# Redesigning a minibinder against a bacterial release factor domain

The surface this binder covers is a stretch of beta sheet, mostly nonpolar, bordered by a glycine-rich loop, a loop carrying a tryptophan, and a helix with several charged side chains. It belongs to a bacterial peptide chain release factor domain-containing protein, and the sequence here may be just one domain of it.

The target: MNYLKNKALLNFYAGAGGVDAQDWTSMLLRMYQRFCQRRGWSFVVLHQSFGEQDGTKSASCEVGGDSCYEILKGEFGVHRLVRISPFSAKKLRHTSFALVEVIPEIAAVDLKINPNDLRVDTFKSSGPGGQYLQKTETAVRITHIPTGISASVQSERSQGQNKEKAMQILYSKLLQKMEETKAKELSELKTDVKIEWGSQIRSYVLNPYQMIKDHRTGTKSSQPDKVLDGDLDKFLNDRT

The starting binder, a helical protein of 70 residues: GRARFERQRAEFRRRARRLKRRLGPFFTKADALRAAMEFMGDNGEEFQEHFSDDNVWEIIEEALRVYRER

Every structure and outcome below is a computed prediction, and none has been checked by experiment. Each trial alters the baseline, meaning the best design so far, and is compared with it.

## Trial 1: T28E

The binder's Thr28, in the loop before its second helix, rests against the target's Lys177 and Glu180. With glutamate there, the modelled interface is about as good as before, and the baseline stands.

Glu28 still touches Lys177 but brings a negative charge near Glu180, so attraction and repulsion may cancel. The pose also shifts, trading some contacts for others.

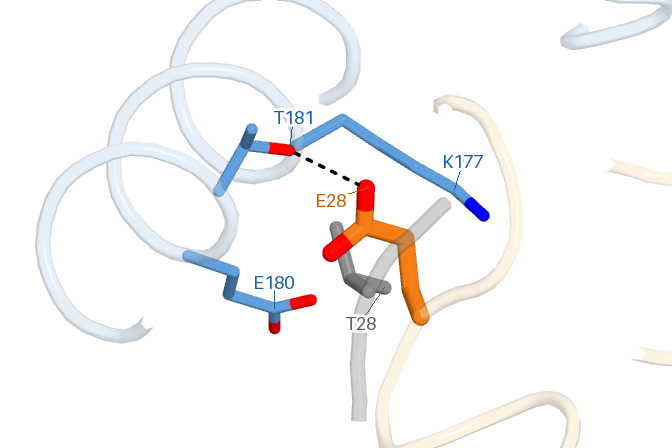
T28E beside the target's Lys177, Glu180 and Thr181, with the old side chain gray, the new one orange and target residues blue. Only one of the repeated predictions is pictured each time, with dashes for its possible hydrogen bonds; the text goes by what most predictions agree on, which may be fewer bonds.

## Trial 2: T28Q and M40Y

Thr28 now becomes glutamine, while Met40, which lies against the target's Ala16 from the binder's second helix, becomes tyrosine. The pair underperforms in silico.

No reliable pose emerges. A rigid ring may fit poorly where flexible methionine sits, but the two changes cannot be separated.

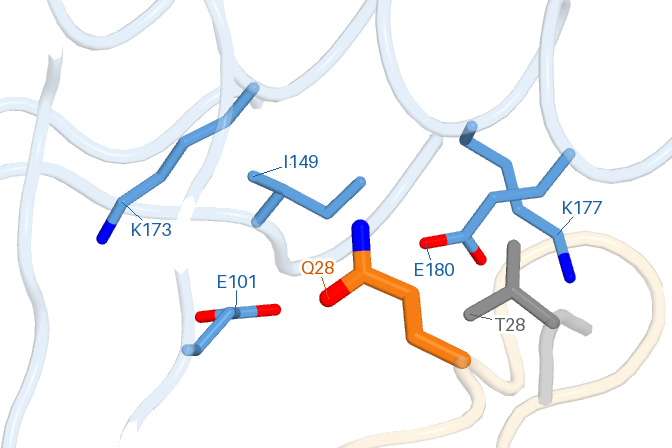
T28Q, shown with the target's Lys173, Lys177 and Glu180.

## Trial 3: G41H

Gly41, in the binder's second helix, only grazes the target's Gly15 and Ala16. Histidine takes its place, and the modelled interface improves, making this the new baseline.

His41 lies against the target's Ala14, Gly15, Gly18 and Gln22, and forms hydrogen bonds with Gln22 and the backbone of Gly15. Glycines leave their backbone exposed, and a flat, polar ring seems well suited to filling the space above them while bonding to it.

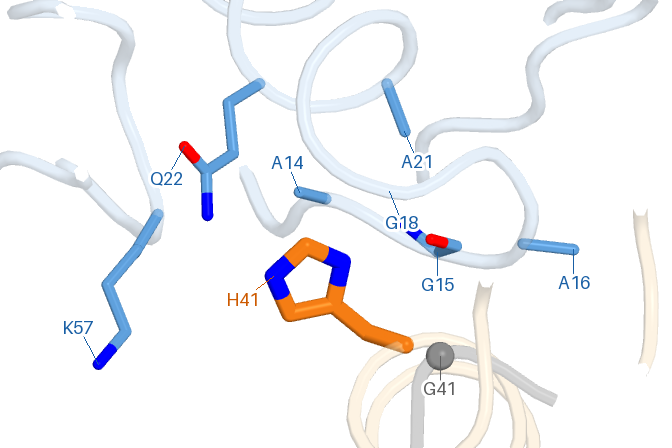
G41H among the target's Ala14, Gly15, Gly18 and Gln22.

## Trial 4: L33F and R34K

In the second helix, Leu33 touches the target's Leu99. Its neighbor Arg34 stacks against and hydrogen-bonds to Tyr13, and forms a salt bridge with Glu101, though it sits near the positive Lys177. Switching them to phenylalanine and lysine makes the modelled interface deteriorate.

Phe33 reaches the target's Phe76, Val78 and Leu99. Lys34 touches Tyr13 and Leu99 but makes neither the hydrogen bond nor the salt bridge. Losing arginine's broad bonding head may outweigh the added packing, although the phenylalanine could also be at fault.

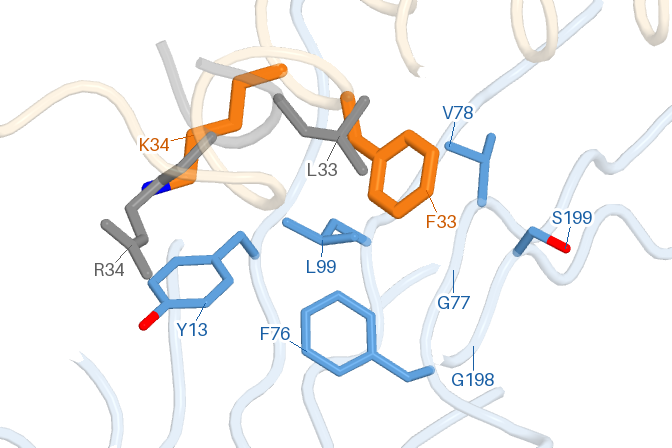
L33F and R34K with the target's Tyr13, Phe76, Val78 and Leu99.

## Trial 5: D31Q and Q48T

The binder's Asp31 forms a salt bridge with the target's Lys177. Farther along the same helix, Gln48 touches Gly17 and hydrogen-bonds to His94. With glutamine at 31 and threonine at 48, the design underperforms in silico.

Gln31 finds no lasting partner, Thr48 merely brushes Thr95, and the pose shifts. One change removes a charge and the other shortens a polar side chain, so either could account for the decline.

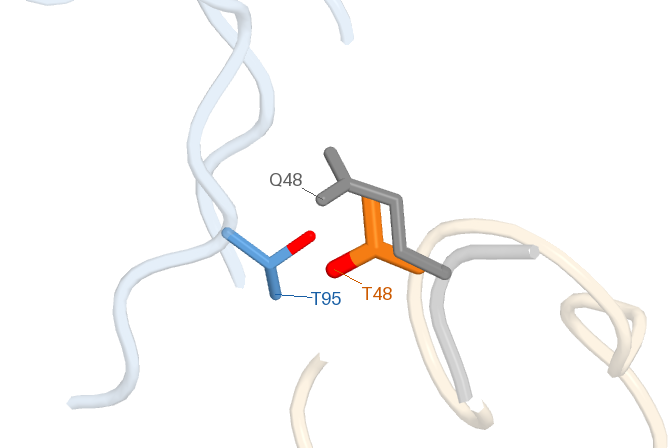
Q48T near the target's Thr95, with the two designs overlaid.

## Trial 6: K29L and D53K

Lys29, at the start of the binder's second helix, leans on the target's Trp197. Asp53, in the third helix, forms a salt bridge with Arg80 and touches Thr95 and Phe97. They become leucine and lysine respectively, and the modelled interface deteriorates sharply.

The binder has no dependable pose. Placing a positive charge opposite Arg80 is a plausible cause, though Leu29 may contribute.

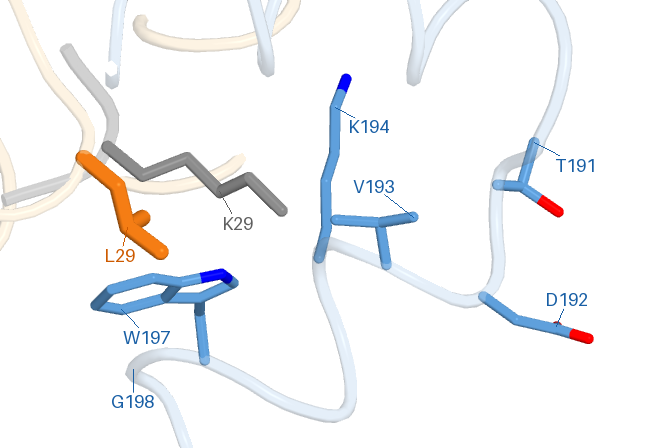
K29L with the target's Val193, Lys194 and Trp197.

## Trial 7: Y67D

Tyr67, near the end of the binder's third helix, lies against the target's Lys184. An aspartate here underperforms in silico by a wide margin.

The prediction cannot place this variant with confidence. An acid near lysine sounds attractive, but aspartate is short, favors helices poorly and cannot replace a ring's packing surface, any of which might matter.

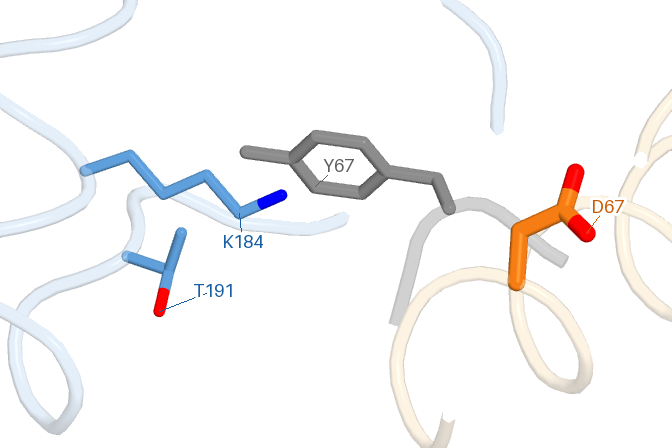
Y67D near the target's Lys184 and Thr191, with the two designs overlaid.

## Trial 8: D53W

Asp53, the partner of the target's Arg80, is now changed alone, to tryptophan. The modelled interface deteriorates.

Again the pose is uncertain. Tryptophan can stack on arginine, but here it removes the salt bridge and adds considerable bulk beside Thr95 and Phe97, which probably costs more than stacking could return.

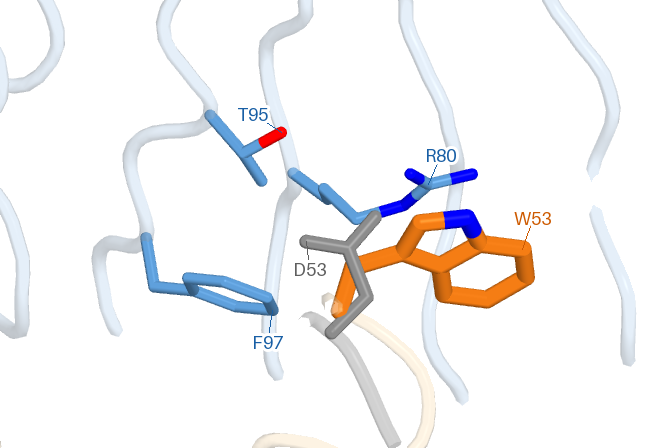
D53W with the target's Arg80, Thr95 and Phe97.

## Trial 9: M37F

From the middle of the binder's second helix, Met37 touches the target's Gly15 and Leu99. Phenylalanine in its place underperforms in silico.

The ring keeps both contacts and adds Val78, Phe97 and Ala98, while the binder's distant Tyr67 loses Lys184. The local contacts do not explain the result. Perhaps a rigid ring props the binder up where methionine can bend to fit.

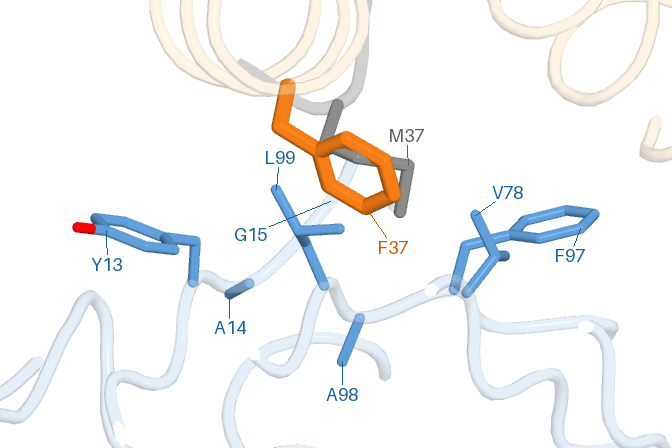
M37F over the target's Gly15, Val78, Phe97, Ala98 and Leu99.

## Trial 10: V56S

Val56, in the binder's third helix, sits against the target's Ala16 and Phe97. When it becomes serine, the modelled interface deteriorates.

Ser56 hardly reaches Phe97, and other contacts go too, including the hydrogen bond from His41 to the target's Gly15. A small polar group is probably a poor filler for this nonpolar spot.

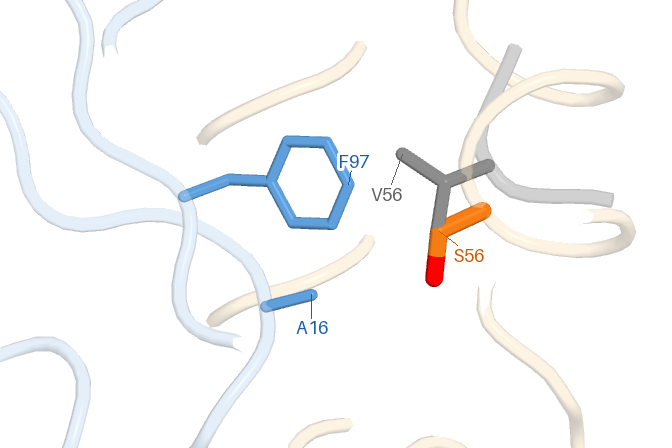
V56S beside the target's Ala16 and Phe97.

## Trial 11: D53H

This time histidine replaces Asp53, which pairs with the target's Arg80 and touches Thr95 and Phe97. The variant underperforms in silico.

His53 hydrogen-bonds to Arg80, but the packing on Thr95 and Phe97 disappears and the pose shifts. Like lysine and tryptophan, histidine is larger than aspartate and lacks its negative charge, suggesting that this position suits a compact acid.

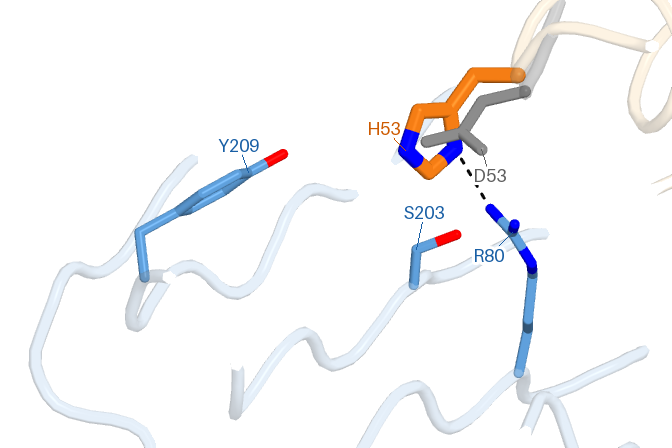
D53H with the target's Arg80, Ser203 and Tyr209, and the two designs overlaid.

## Trial 12: Q48E and W57L

The binder's Gln48 touches the target's Gly17 and bonds to His94, while Trp57, in the third helix, covers Val78 and Gln200. Glutamate and leucine replace them, and the modelled interface deteriorates.

Glu48 keeps its hold on His94 but no longer touches Gly17. Leu57 only skims Phe97 and Ile201. The loss of tryptophan's broad surface is a reasonable suspect, though the new charge could matter too.

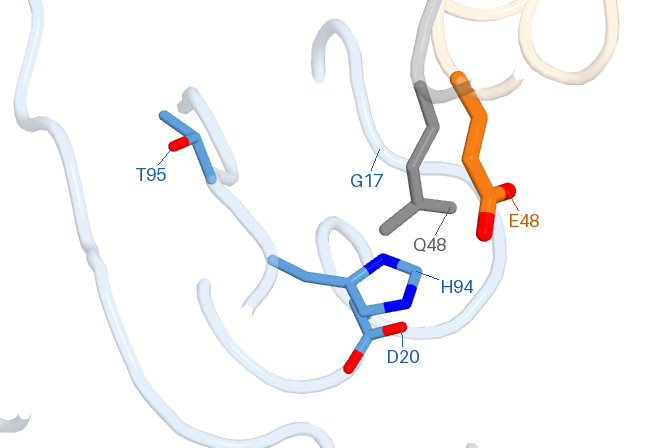
Q48E with the target's Gly17, Asp20, His94 and Thr95.

## Trial 13: F26L

Phe26, in the loop between the binder's first and second helices, touches the target's Thr147, Lys177 and Met178. The leucine version outperforms in silico and becomes the baseline, carrying His41 with it.

Leu26 keeps Lys177 and Met178 and gives up Thr147. Nothing new appears in the contacts to explain the gain, but a smaller nonpolar side chain may settle more easily against the target's helix.

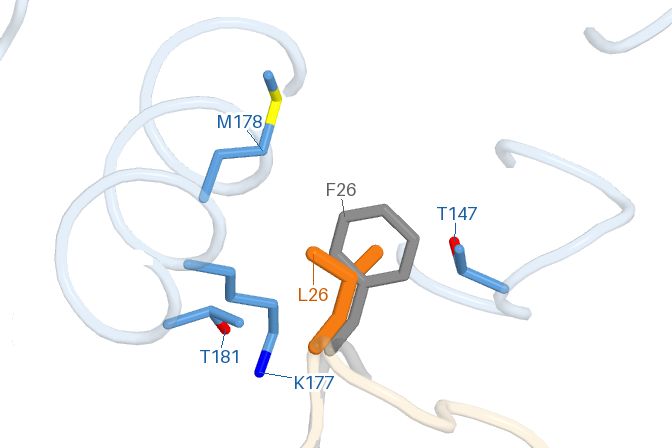
F26L with the target's Thr147, Lys177, Met178 and Thr181.

## Trial 14: Q48N and Y67P

In this baseline, Gln48 hydrogen-bonds to the target's His94 and the backbone of Gly17, and Tyr67 still rests on Lys184. With asparagine at 48 and proline at 67, the modelled interface deteriorates severely.

No trustworthy pose is found. Asparagine has less reach than glutamine, and proline both removes the ring and tends to break helices. The outcome echoes Y67D, but the blame here cannot be divided.

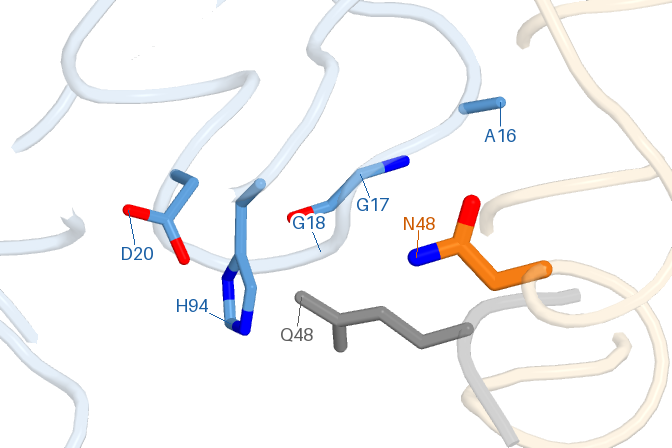
Q48N near the target's Gly17, Gly18 and His94, with the two designs overlaid.

## Trial 15: H41Q

The binder's His41 lies along the target's glycine-rich loop, bonding to Gly15 and Gln22. Glutamine, another hydrogen-bonding residue, underperforms heavily in silico.

Gln41 touches only Ala14, and the hydrogen bonds are gone. Taken with the original glycine, this suggests that the site rewards the shape of the ring and the placement of its nitrogens, beyond polarity alone.

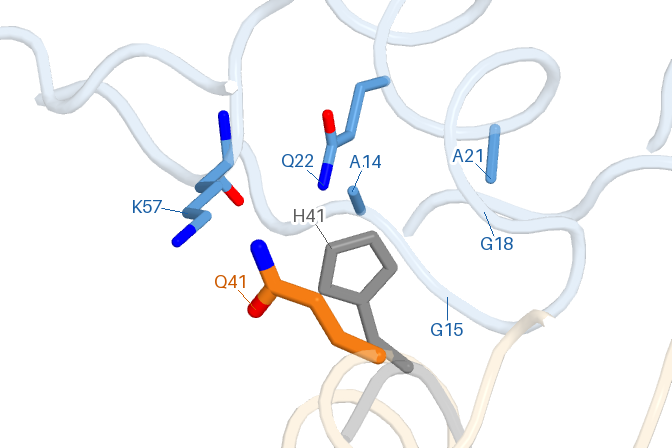
H41Q among the target's Ala14, Gly15, Gly18 and Gln22.

## Trial 16: R22I

Arg22, in the binder's first helix, makes glancing contact with the target's Pro146 and Thr147. Isoleucine goes in, and the modelled interface deteriorates.

Ile22 is just as loosely engaged. Farther away, the binder's Asp53 loses its salt bridge with Arg80, and Trp57 leaves Val78. Those losses may matter, but the local contacts do not show why they occur.

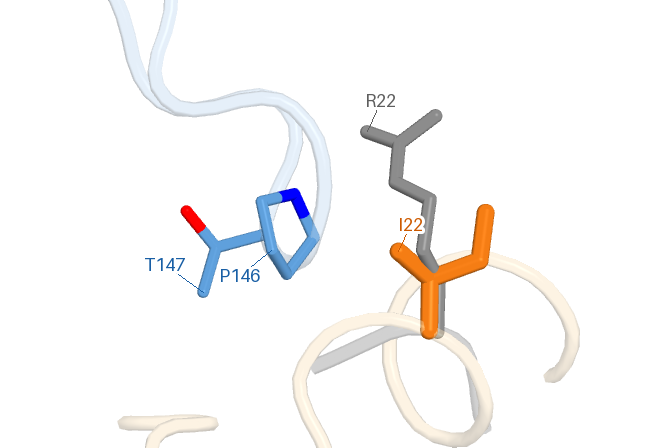
R22I beside the target's Pro146 and Thr147.

## Trial 17: K29H and V66I

The binder's Lys29 leans on the target's Trp197, while Val66, in the third helix, has no consistent contact with the target. Histidine and isoleucine replace them. The modelled interface improves greatly, and both changes enter the baseline.

His29 keeps Trp197, adds Phe76 and Glu180, and hydrogen-bonds to Glu180 through both side chain and backbone. Elsewhere, the binder's Tyr67 also bonds to Glu180, Asp53 touches Phe97, and Ile60 meets Val78. Histidine plausibly suits a site that mixes aromatic rings with an acid. Ile66 stays off the target, but it could help by adjusting the binder's own packing, so the credit belongs to the pair.

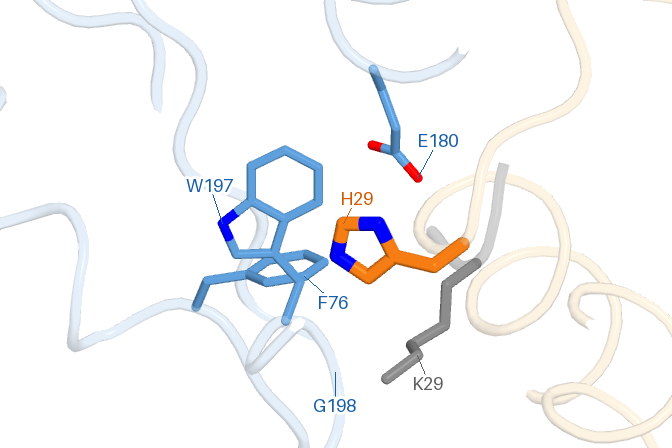
K29H with the target's Phe76, Glu180, Trp197 and Gly198.

## Trial 18: L23F

Leu23, in the binder's first helix, sits against the target's Thr147 and Ile149. With phenylalanine there, the design underperforms badly in silico.

Phe23 touches only Thr147. Despite some new contacts from His29 and Met37, the target's Glu180 loses its hydrogen bonds with Tyr67 and the backbone of His29. The larger ring may be disturbing how the binder seats against the target's helix.

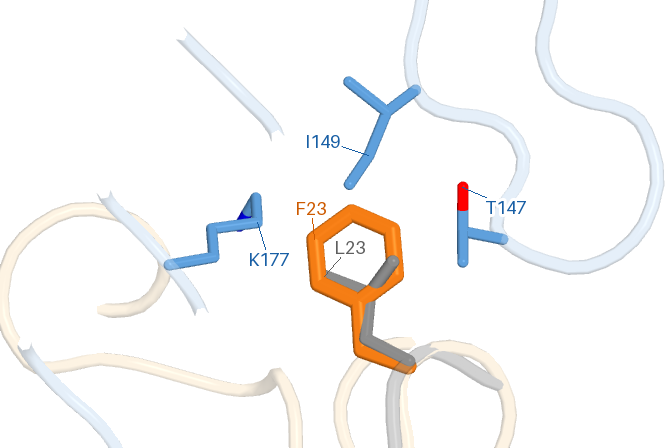
L23F with the target's Thr147, Ile149 and Lys177.

## The final design

The best design is the one from trial 17, which carries F26L, K29H, G41H and V66I. It far outperforms the starting binder in silico, and its interface is predicted with confidence.

Its sequence: GRARFERQRAEFRRRARRLKRRLGPLFTHADALRAAMEFMHDNGEEFQEHFSDDNVWEIIEEALRIYRER

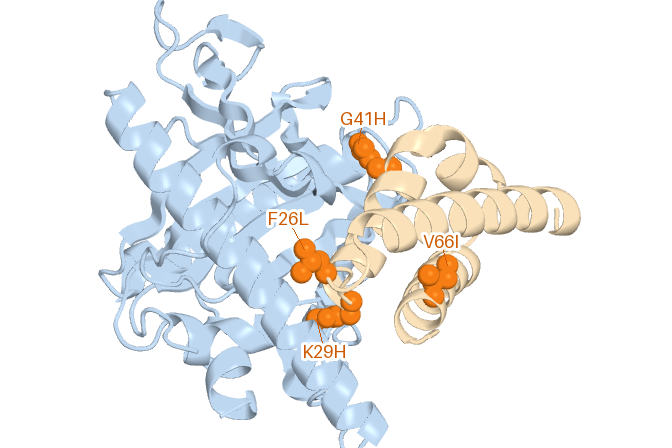
The final complex, with the target pale blue, the binder pale orange and the side chains that differ from the start as orange spheres.

## What this target wants from a binder

The predictions favor histidine at binder position 41, where it lies along the target's glycine-rich loop and bonds to Gly15 and Gln22. They also favor histidine at 29, among Phe76, Trp197 and Glu180, though it is tested only alongside Ile66. Tyr67 appears worth keeping for its contacts with Glu180 and Lys184.

On nonpolar surfaces, the modelled preference is for moderate aliphatic side chains: Leu23 on Thr147 and Ile149, Leu26 on Lys177 and Met178, Met37 on Gly15 and Leu99, and Val56 on Phe97. Phenylalanine does worse at 23, 26 and 37, even where it touches more of the target.

Among the polar contacts, the clearest case is for a small acid at 53, facing Arg80. Asp31 with Lys177, Arg34 with Glu101, and Gln48 with His94 also look useful, although those positions are only changed together with others.

The predictions argue against adding bulk for its own sake, putting a small polar group at 56, trading Tyr67 for aspartate or proline, and giving up a salt bridge. They also counsel care at the edges, where even the lightly engaged Arg22 does better than isoleucine.